Fitting a minibinder to a surface of mixed chemistry

Oily side chains gain from being buried, while charged ones pay for losing their water unless they find a partner. This site on the metalloregulation DNA-binding stress protein from Bacillales has both kinds close together, and a binder has to accommodate them at once.

Target sequence: MNLENVLNQQIADFNVLYTKLHRFHWYVKGPQFFTLHEKFEEFYNETADYIDEYAERLLAIGGSPIATMKQFLQAATLSEDGNEQTSKRVKKW

Starting minibinder, 67 residues with two helices: DDDDDDDESKSKKGEVREAKRELAKLQQRFKKAMKAFLKLFPDEGGDEIKEIIEEILEVFLESLEEE

The two are predicted to dock like this:
């Protein structure tokens, strides 16, 4: 797998994670609410940094970062729906 | 003809190596962050949040460790 494809797949996965962490931040319930609420926000902010660093790295070596939601969903291996679809702790959507 | 002035290609190889090195640092930083998150939960099972985070980590570990 060439480096551009690897970076774009990871950019996609981080974008999916970014959205999932926002959902977890908004909808988390139950034990450790305040800790998890804060940690999900801290982590999605870090994920935004990962996305930017990966994309800028790719641009620096002459590649082309994917940049649309459709591209992220098409390239990601991480599911946007995962186990949280059935979780009473985070599902509200 | 003479193509020995391929300095841009050598510069790109250097940039690719540096990108891979920075990528490895980012991947390790992410891995450490996820593992620290998992430590918020006891080792006993049953926490749905822990299970969700573990599933996310499994996806990224597969890409990080090259299975």
């Amino acid at each position: 797998m060439n480096l551009e494809n690897v970076l774009n797949q990871q950019i996609a996965d981080f974008n999916v994670l970014y959205t999932k962490l926002h959902r977890f931040h908004w909808y988390v319930k139950g034990p450790q609410f305040f800790t998890l609420h804060e940690k999900f926000e801290e982590f999605y902010n870090e994920t935004a940094d990962y996305i930017d660093e990966y994309a800028e790295r790719l641009l620096a070596i002459g590649g082309s970062p994917i940049a649309t939601m459709k591209q992220f969903l098409q390239a990601a291996t991480l599911s946007e729906d995962g186990n949280e679809q059935t979780s009473k702790r985070v599902k509200k959507w | 003809d003479d193509d020995d002035d391929d300095d841009e290609s050598k510069s790109k190889k250097g940039e690719v190596r540096e990108a891979k090195r920075e990528l490895a640092k980012l991947q390790q930083r992410f891995k450490k962050a996820m593992k620290a998150f998992l430590k918020l939960f006891p080792d006993e099972g049953g926490d749905e949040i822990k299970e969700i985070i573990e599933e996310i980590l499994e996806v990224f570990l597969e890409s990080l460790e090259e299975e």

The structures and binding outcomes here are all computed predictions, with nothing measured. Each candidate adds mutations to the parent sequence, meaning the best design so far.

Is L40E+I49L an upgrade? Prediction: no, a downgrade. In the parent, Leu40 makes a backbone hydrogen bond with target Gln32, and Ile49 nestles among target Leu36, Phe40, Arg89 and Val90. The candidate cannot be placed reliably, so its contacts offer no explanation.

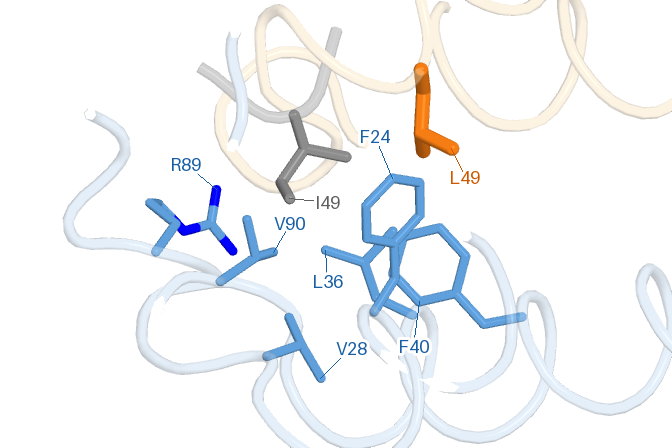
I49L overlaid on the parent's pose, with the old side chain gray, the new one orange, and target residues including Leu36, Phe40 and Val90 blue. The close-ups each come from a single predicted structure, whose polar contacts are dashed; the description keeps to bonds found in a majority of the models.

Would K12Y+S63N be preferred over the parent sequence? Prediction: no, the parent binds better. Binder position 12 only grazes target Ile61 either way, and position 63 trades a faint contact with target Gln10 for one with Gln9. Farther off, binder Glu48 loses its hydrogen bond to target Ser87. Neither mutation can be singled out.

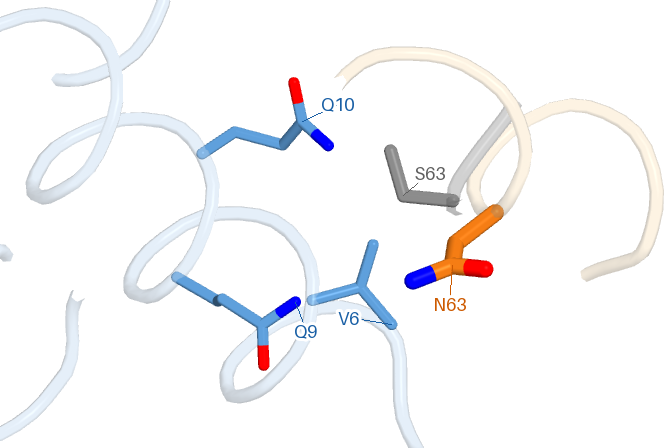
S63N beside target Val6, Gln9 and Gln10.

Is binding preserved, improved or reduced by L23A+L26I? Prediction: improved, and this becomes the parent sequence. On the first helix, Ala23 keeps leucine's contact with target Tyr54 but gives up Leu7, while Ile26 inherits target Tyr50, Glu53 and Tyr54. The more compact pair may sit better against the tyrosines, though the credit cannot be divided.

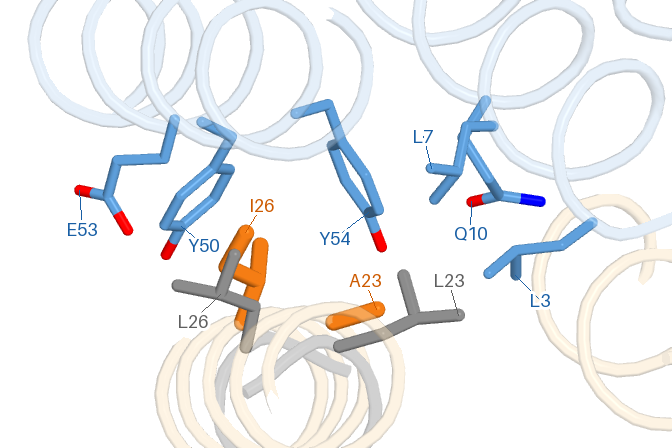
L23A+L26I with target Leu7, Tyr50, Glu53 and Tyr54.

Is A19Y+I49Q an upgrade? Prediction: no, a severe downgrade, with no dependable bound structure. Binder Ala19 only brushes target Leu3, Arg57 and Ile61, whereas Ile49 rests against target Leu36, Arg89 and Val90. Tyrosine might crowd the first spot, or polar glutamine might suit the second poorly.

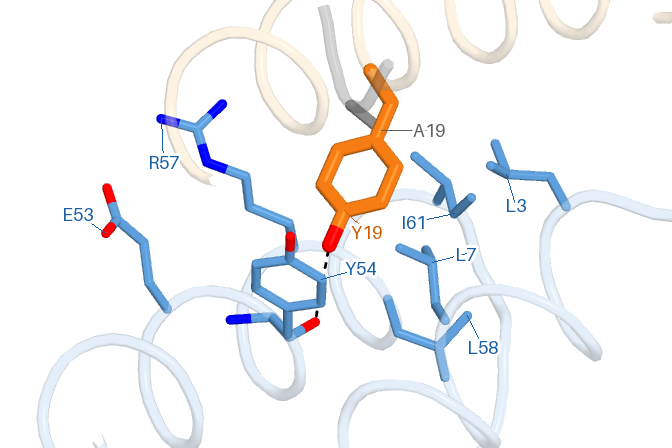
A19Y near target Leu3, Tyr54, Arg57 and Ile61.

Would F41N+F60L engage the target better than the parent? Prediction: no, the parent binds far better. In the binder's loop, Phe41 leans on target Leu36, but Asn41 merely skims Gln32 and Thr35. On the second helix, Leu60 keeps target Asp13 and Phe14 and adds a backbone hydrogen bond with Gln10, yet loses Leu17 and Leu78. Either missing ring could matter, since both cover hydrophobic surface.

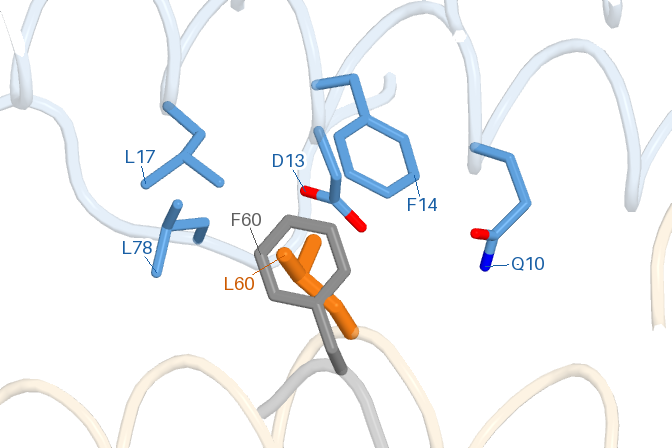
F60L among target Asp13, Phe14, Leu17 and Leu78.

Does S63N alone preserve, improve or reduce binding? Prediction: binding is preserved, and the parent stays. Late in the second helix, asparagine turns serine's glancing contacts into hydrogen bonds with target Asp13 and Thr77. These may do little more than replace bonds to water.

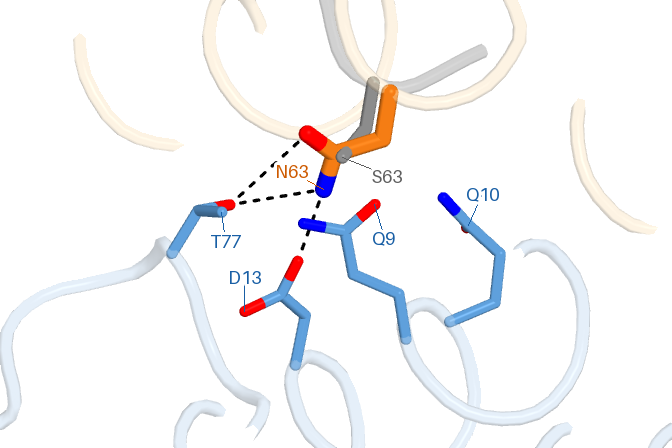
S63N with target Gln9, Gln10, Asp13 and Thr77.

Is S63N+E67L an upgrade? Prediction: yes, and both mutations carry forward. Asn63 now hydrogen-bonds to target Gln9 and Asp13 and lies against Gln10. At the binder's tip, Glu67 has no lasting partner, but Leu67 reaches target Val6. Since S63N alone is neutral, the leucine appears to make the difference, perhaps by anchoring the tip and helping Asn63 settle.

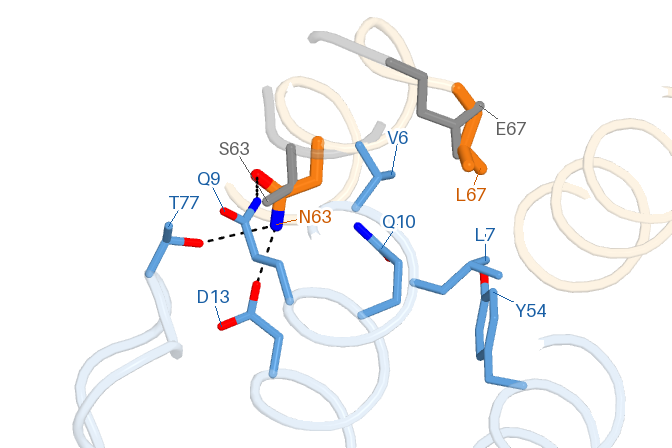
S63N+E67L beside target Val6, Gln9, Gln10 and Asp13.

Would E48K+I56M be preferred over the parent? Prediction: no, the parent binds far better. One mutation reverses the charge of Glu48, which hydrogen-bonds to target Ser87, next to positive Lys88 and Arg89. The other reshapes the side chain touching target Leu17, Lys20, Phe24 and Leu78. Repulsion is plausible, but the candidate's placement is too uncertain to tell.

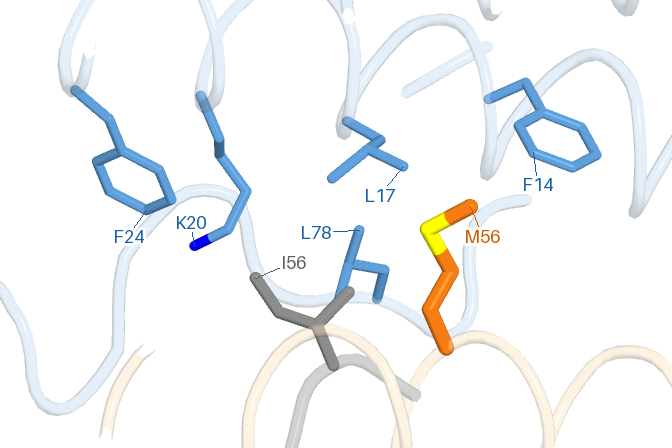
I56M overlaid on the parent's pose, with target Leu17, Lys20, Phe24 and Leu78.

Is binding preserved, improved or reduced by L40N? Prediction: greatly reduced. At the end of the first helix, Asn40 loses the backbone hydrogen bond with target Gln32 and finds no stable replacement. Binder Pro42 gains contacts, but Asp47 loses its salt bridge to target Arg89 and Glu48 its bond to target Ser87, suggesting that the binder's turn rearranges.

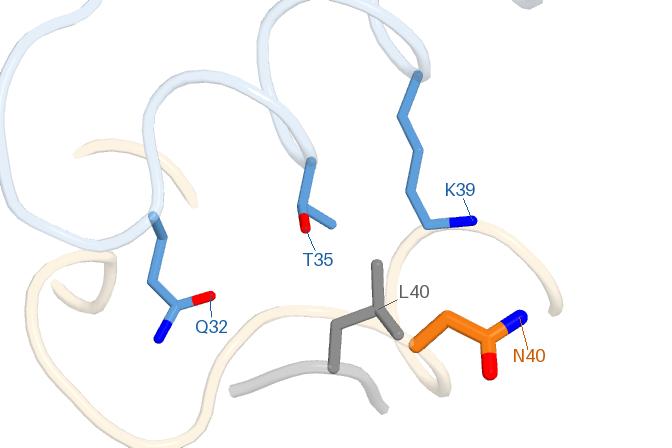
L40N near target Gln32, Thr35 and Lys39.

Is L40S+I56V an upgrade? Prediction: no, more of a sidegrade, and it is not kept. Ser40 swaps the bond with target Gln32 for contact with Lys39. Val56 retains target Lys20 and Leu78 and adds Glu84, but leaves Leu17 and Phe24. Binder Asp47 also loses its salt bridge. New contacts from binder Phe30 and Phe41 to target Phe43 and Phe40, respectively, may compensate.

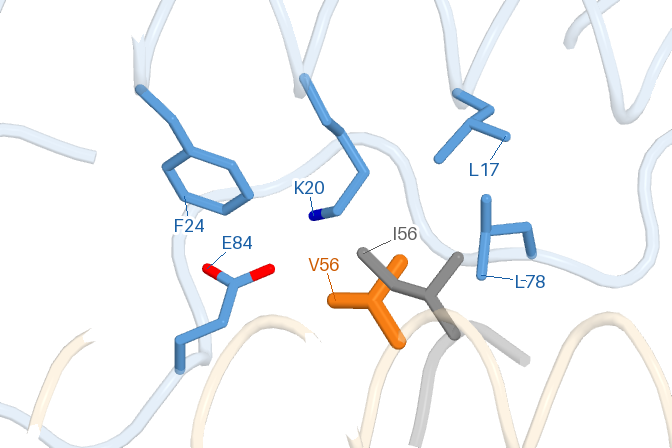
I56V among target Leu17, Lys20, Phe24, Leu78 and Glu84.

Would L40G+E48D engage the target better than the parent? Prediction: no, the parent binds much better. Gly40 lets go of target Gln32, and the shorter Asp48 loses target Ser87, only grazing Arg89. Binder Ile49 also slips off target Leu36 and Arg89. Glycine's flexibility, aspartate's short reach or both could be responsible.

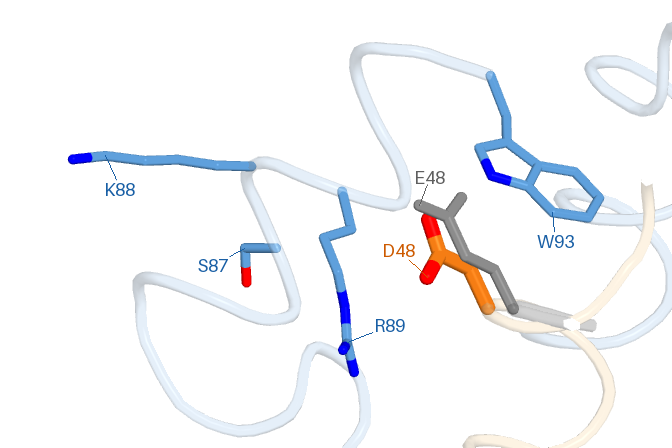
E48D beside target Ser87, Lys88 and Arg89.

Does I56E preserve, improve or reduce binding? Prediction: binding is sharply reduced. Glu56 forms a salt bridge with target Lys20 and keeps Leu78, but abandons Leu17 and Phe24 and approaches negative Glu84. The valine candidate tolerates losing those same hydrophobic contacts, so the likelier problem is a charge in oily surroundings beside another acid.

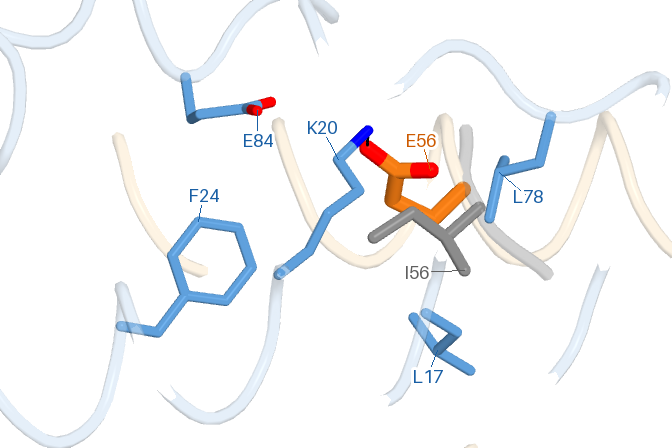
I56E with target Leu17, Lys20, Phe24, Leu78 and Glu84.

Is E22Q an upgrade? Prediction: no, a sidegrade, so the parent stays. On the first helix, glutamine lies against target Arg57 just as glutamate does, suggesting that this contact does not need the negative charge.

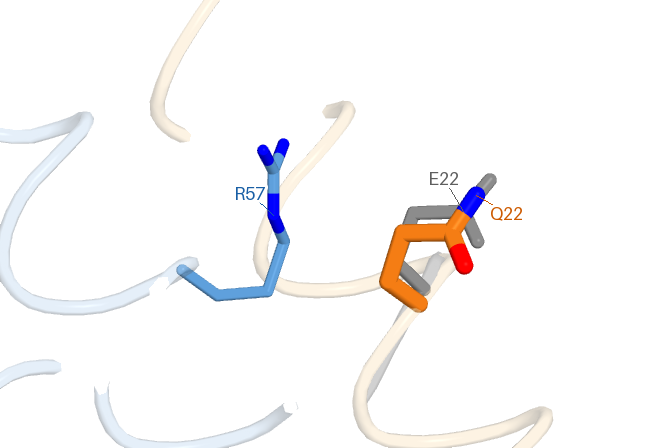
E22Q beside target Arg57.

Would I26L+E55H be preferred over the parent? Prediction: no, the parent binds far better. Restored Leu26 still touches target Tyr50, Glu53 and Tyr54, but His55 loses glutamate's hydrogen bond to target Asn83. Nearby, binder Ile52 comes off Asn83 too, and Ile56 leaves target Lys20. The visible damage surrounds position 55, although the reversion may contribute.

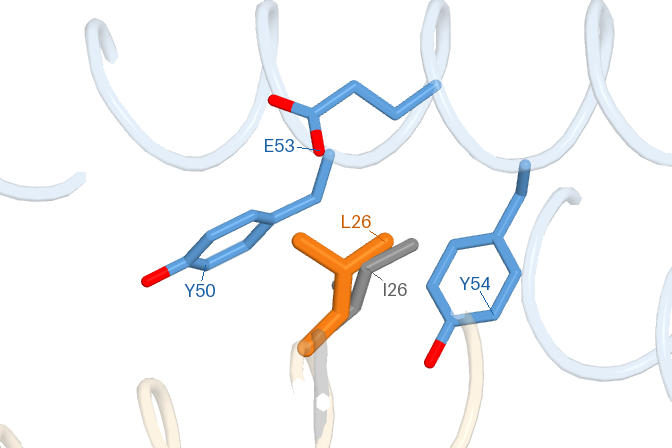
I26L with target Tyr50, Glu53 and Tyr54.

Is binding preserved, improved or reduced by Q27L? Prediction: improved, and the mutation joins the parent sequence. Midway along the first helix, Gln27 hydrogen-bonds to target Gln10 and Tyr54. Leucine gives up those bonds and meets target Phe14, while binder Ala19 settles onto target Arg57 and Ile61. Covering the aromatic ring seems to be worth more than the polar contacts.

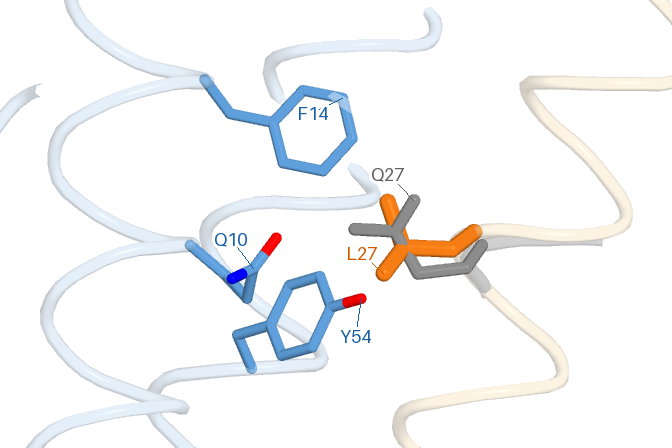
Q27L among target Gln10, Phe14 and Tyr54.

Is E44L+G46L an upgrade? Prediction: no, a downgrade. Neither loop position holds the target in the parent. Leu44 only brushes target Gln32 and Leu36, and Leu46 finds no regular partner. The binder shifts, losing its polar links to target Gln32, Ser87 and Arg89. Perhaps the turn needs glycine's backbone freedom, but the mutations are not separated.

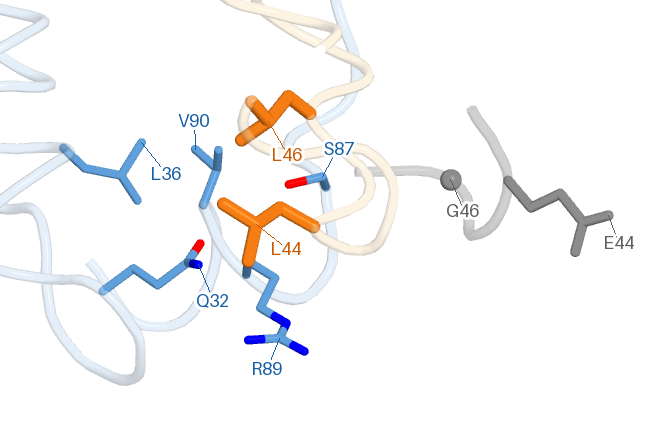
E44L+G46L with the old binder overlaid on the new pose, near target Gln32, Leu36, Ser87 and Arg89.

Would L40E alone be preferred over the parent? Prediction: no, the parent binds better. Glu40 replaces the backbone bond to target Gln32 with a salt bridge to Lys39, but binder Asp47 and Glu48 lose their links to target Arg89 and Ser87. The new charge pair apparently fails to repay the disturbance around the turn.

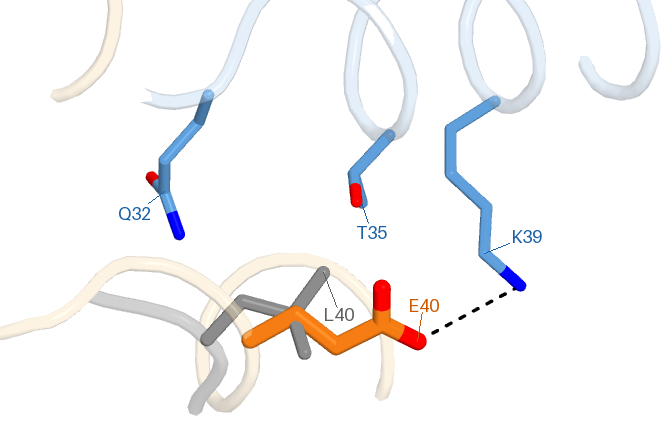
L40E near target Gln32, Thr35 and Lys39.

The best design overall carries L23A+L26I+Q27L+S63N+E67L. It is predicted to bind far better than the starting sequence, with a confidently modelled interface.

Final sequence: DDDDDDDESKSKKGEVREAKREAAKILQRFKKAMKAFLKLFPDEGGDEIKEIIEEILEVFLENLEEL

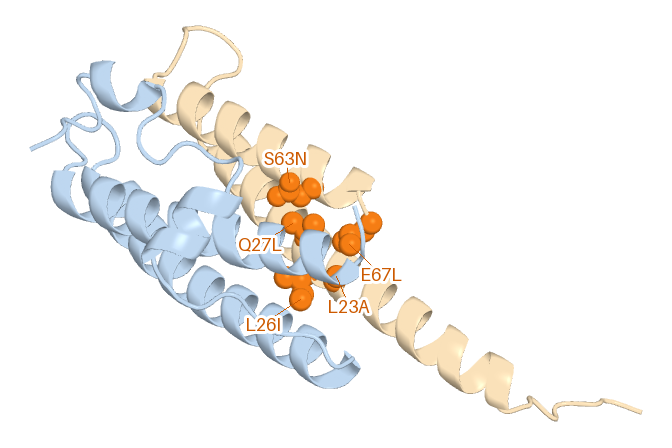
The final complex, with the target pale blue, the binder pale orange and side chains that differ from the start as orange spheres.

The predictions favor a long hydrophobic face across both binder helices. On the first, compact Ala23 and Ile26 together suit the area around target Tyr54, Leu27 and Phe30 cover target Phe14, and Met34 and Phe37 meet target Phe43. Loop residue Phe41 and second-helix Ile49 share target Leu36. Farther along, binder Ile52, Ile56 and Phe60 supply branched or aromatic side chains for target Phe24, Leu17 and Phe14, and Leu67 extends the face to target Val6.

Around that face, the favored design uses polar residues with specific partners: binder Asp47 for target Arg89, Glu48 for Ser87, Glu55 for Asn83, and Asn63 for Gln9, Gln10 and Asp13. Binder position 22 accepts glutamate or glutamine. Leucine is the safest choice at 40, where serine is tolerated alongside I56V.

The predictions argue against glutamate at binder position 56 and asparagine or glutamate at 40. Paired mutations also suggest caution about removing the rings at 41 and 60, replacing residues 48, 49 or 55, or putting leucines in the turn. On this target, a new hydrogen bond or salt bridge does not by itself improve predicted binding.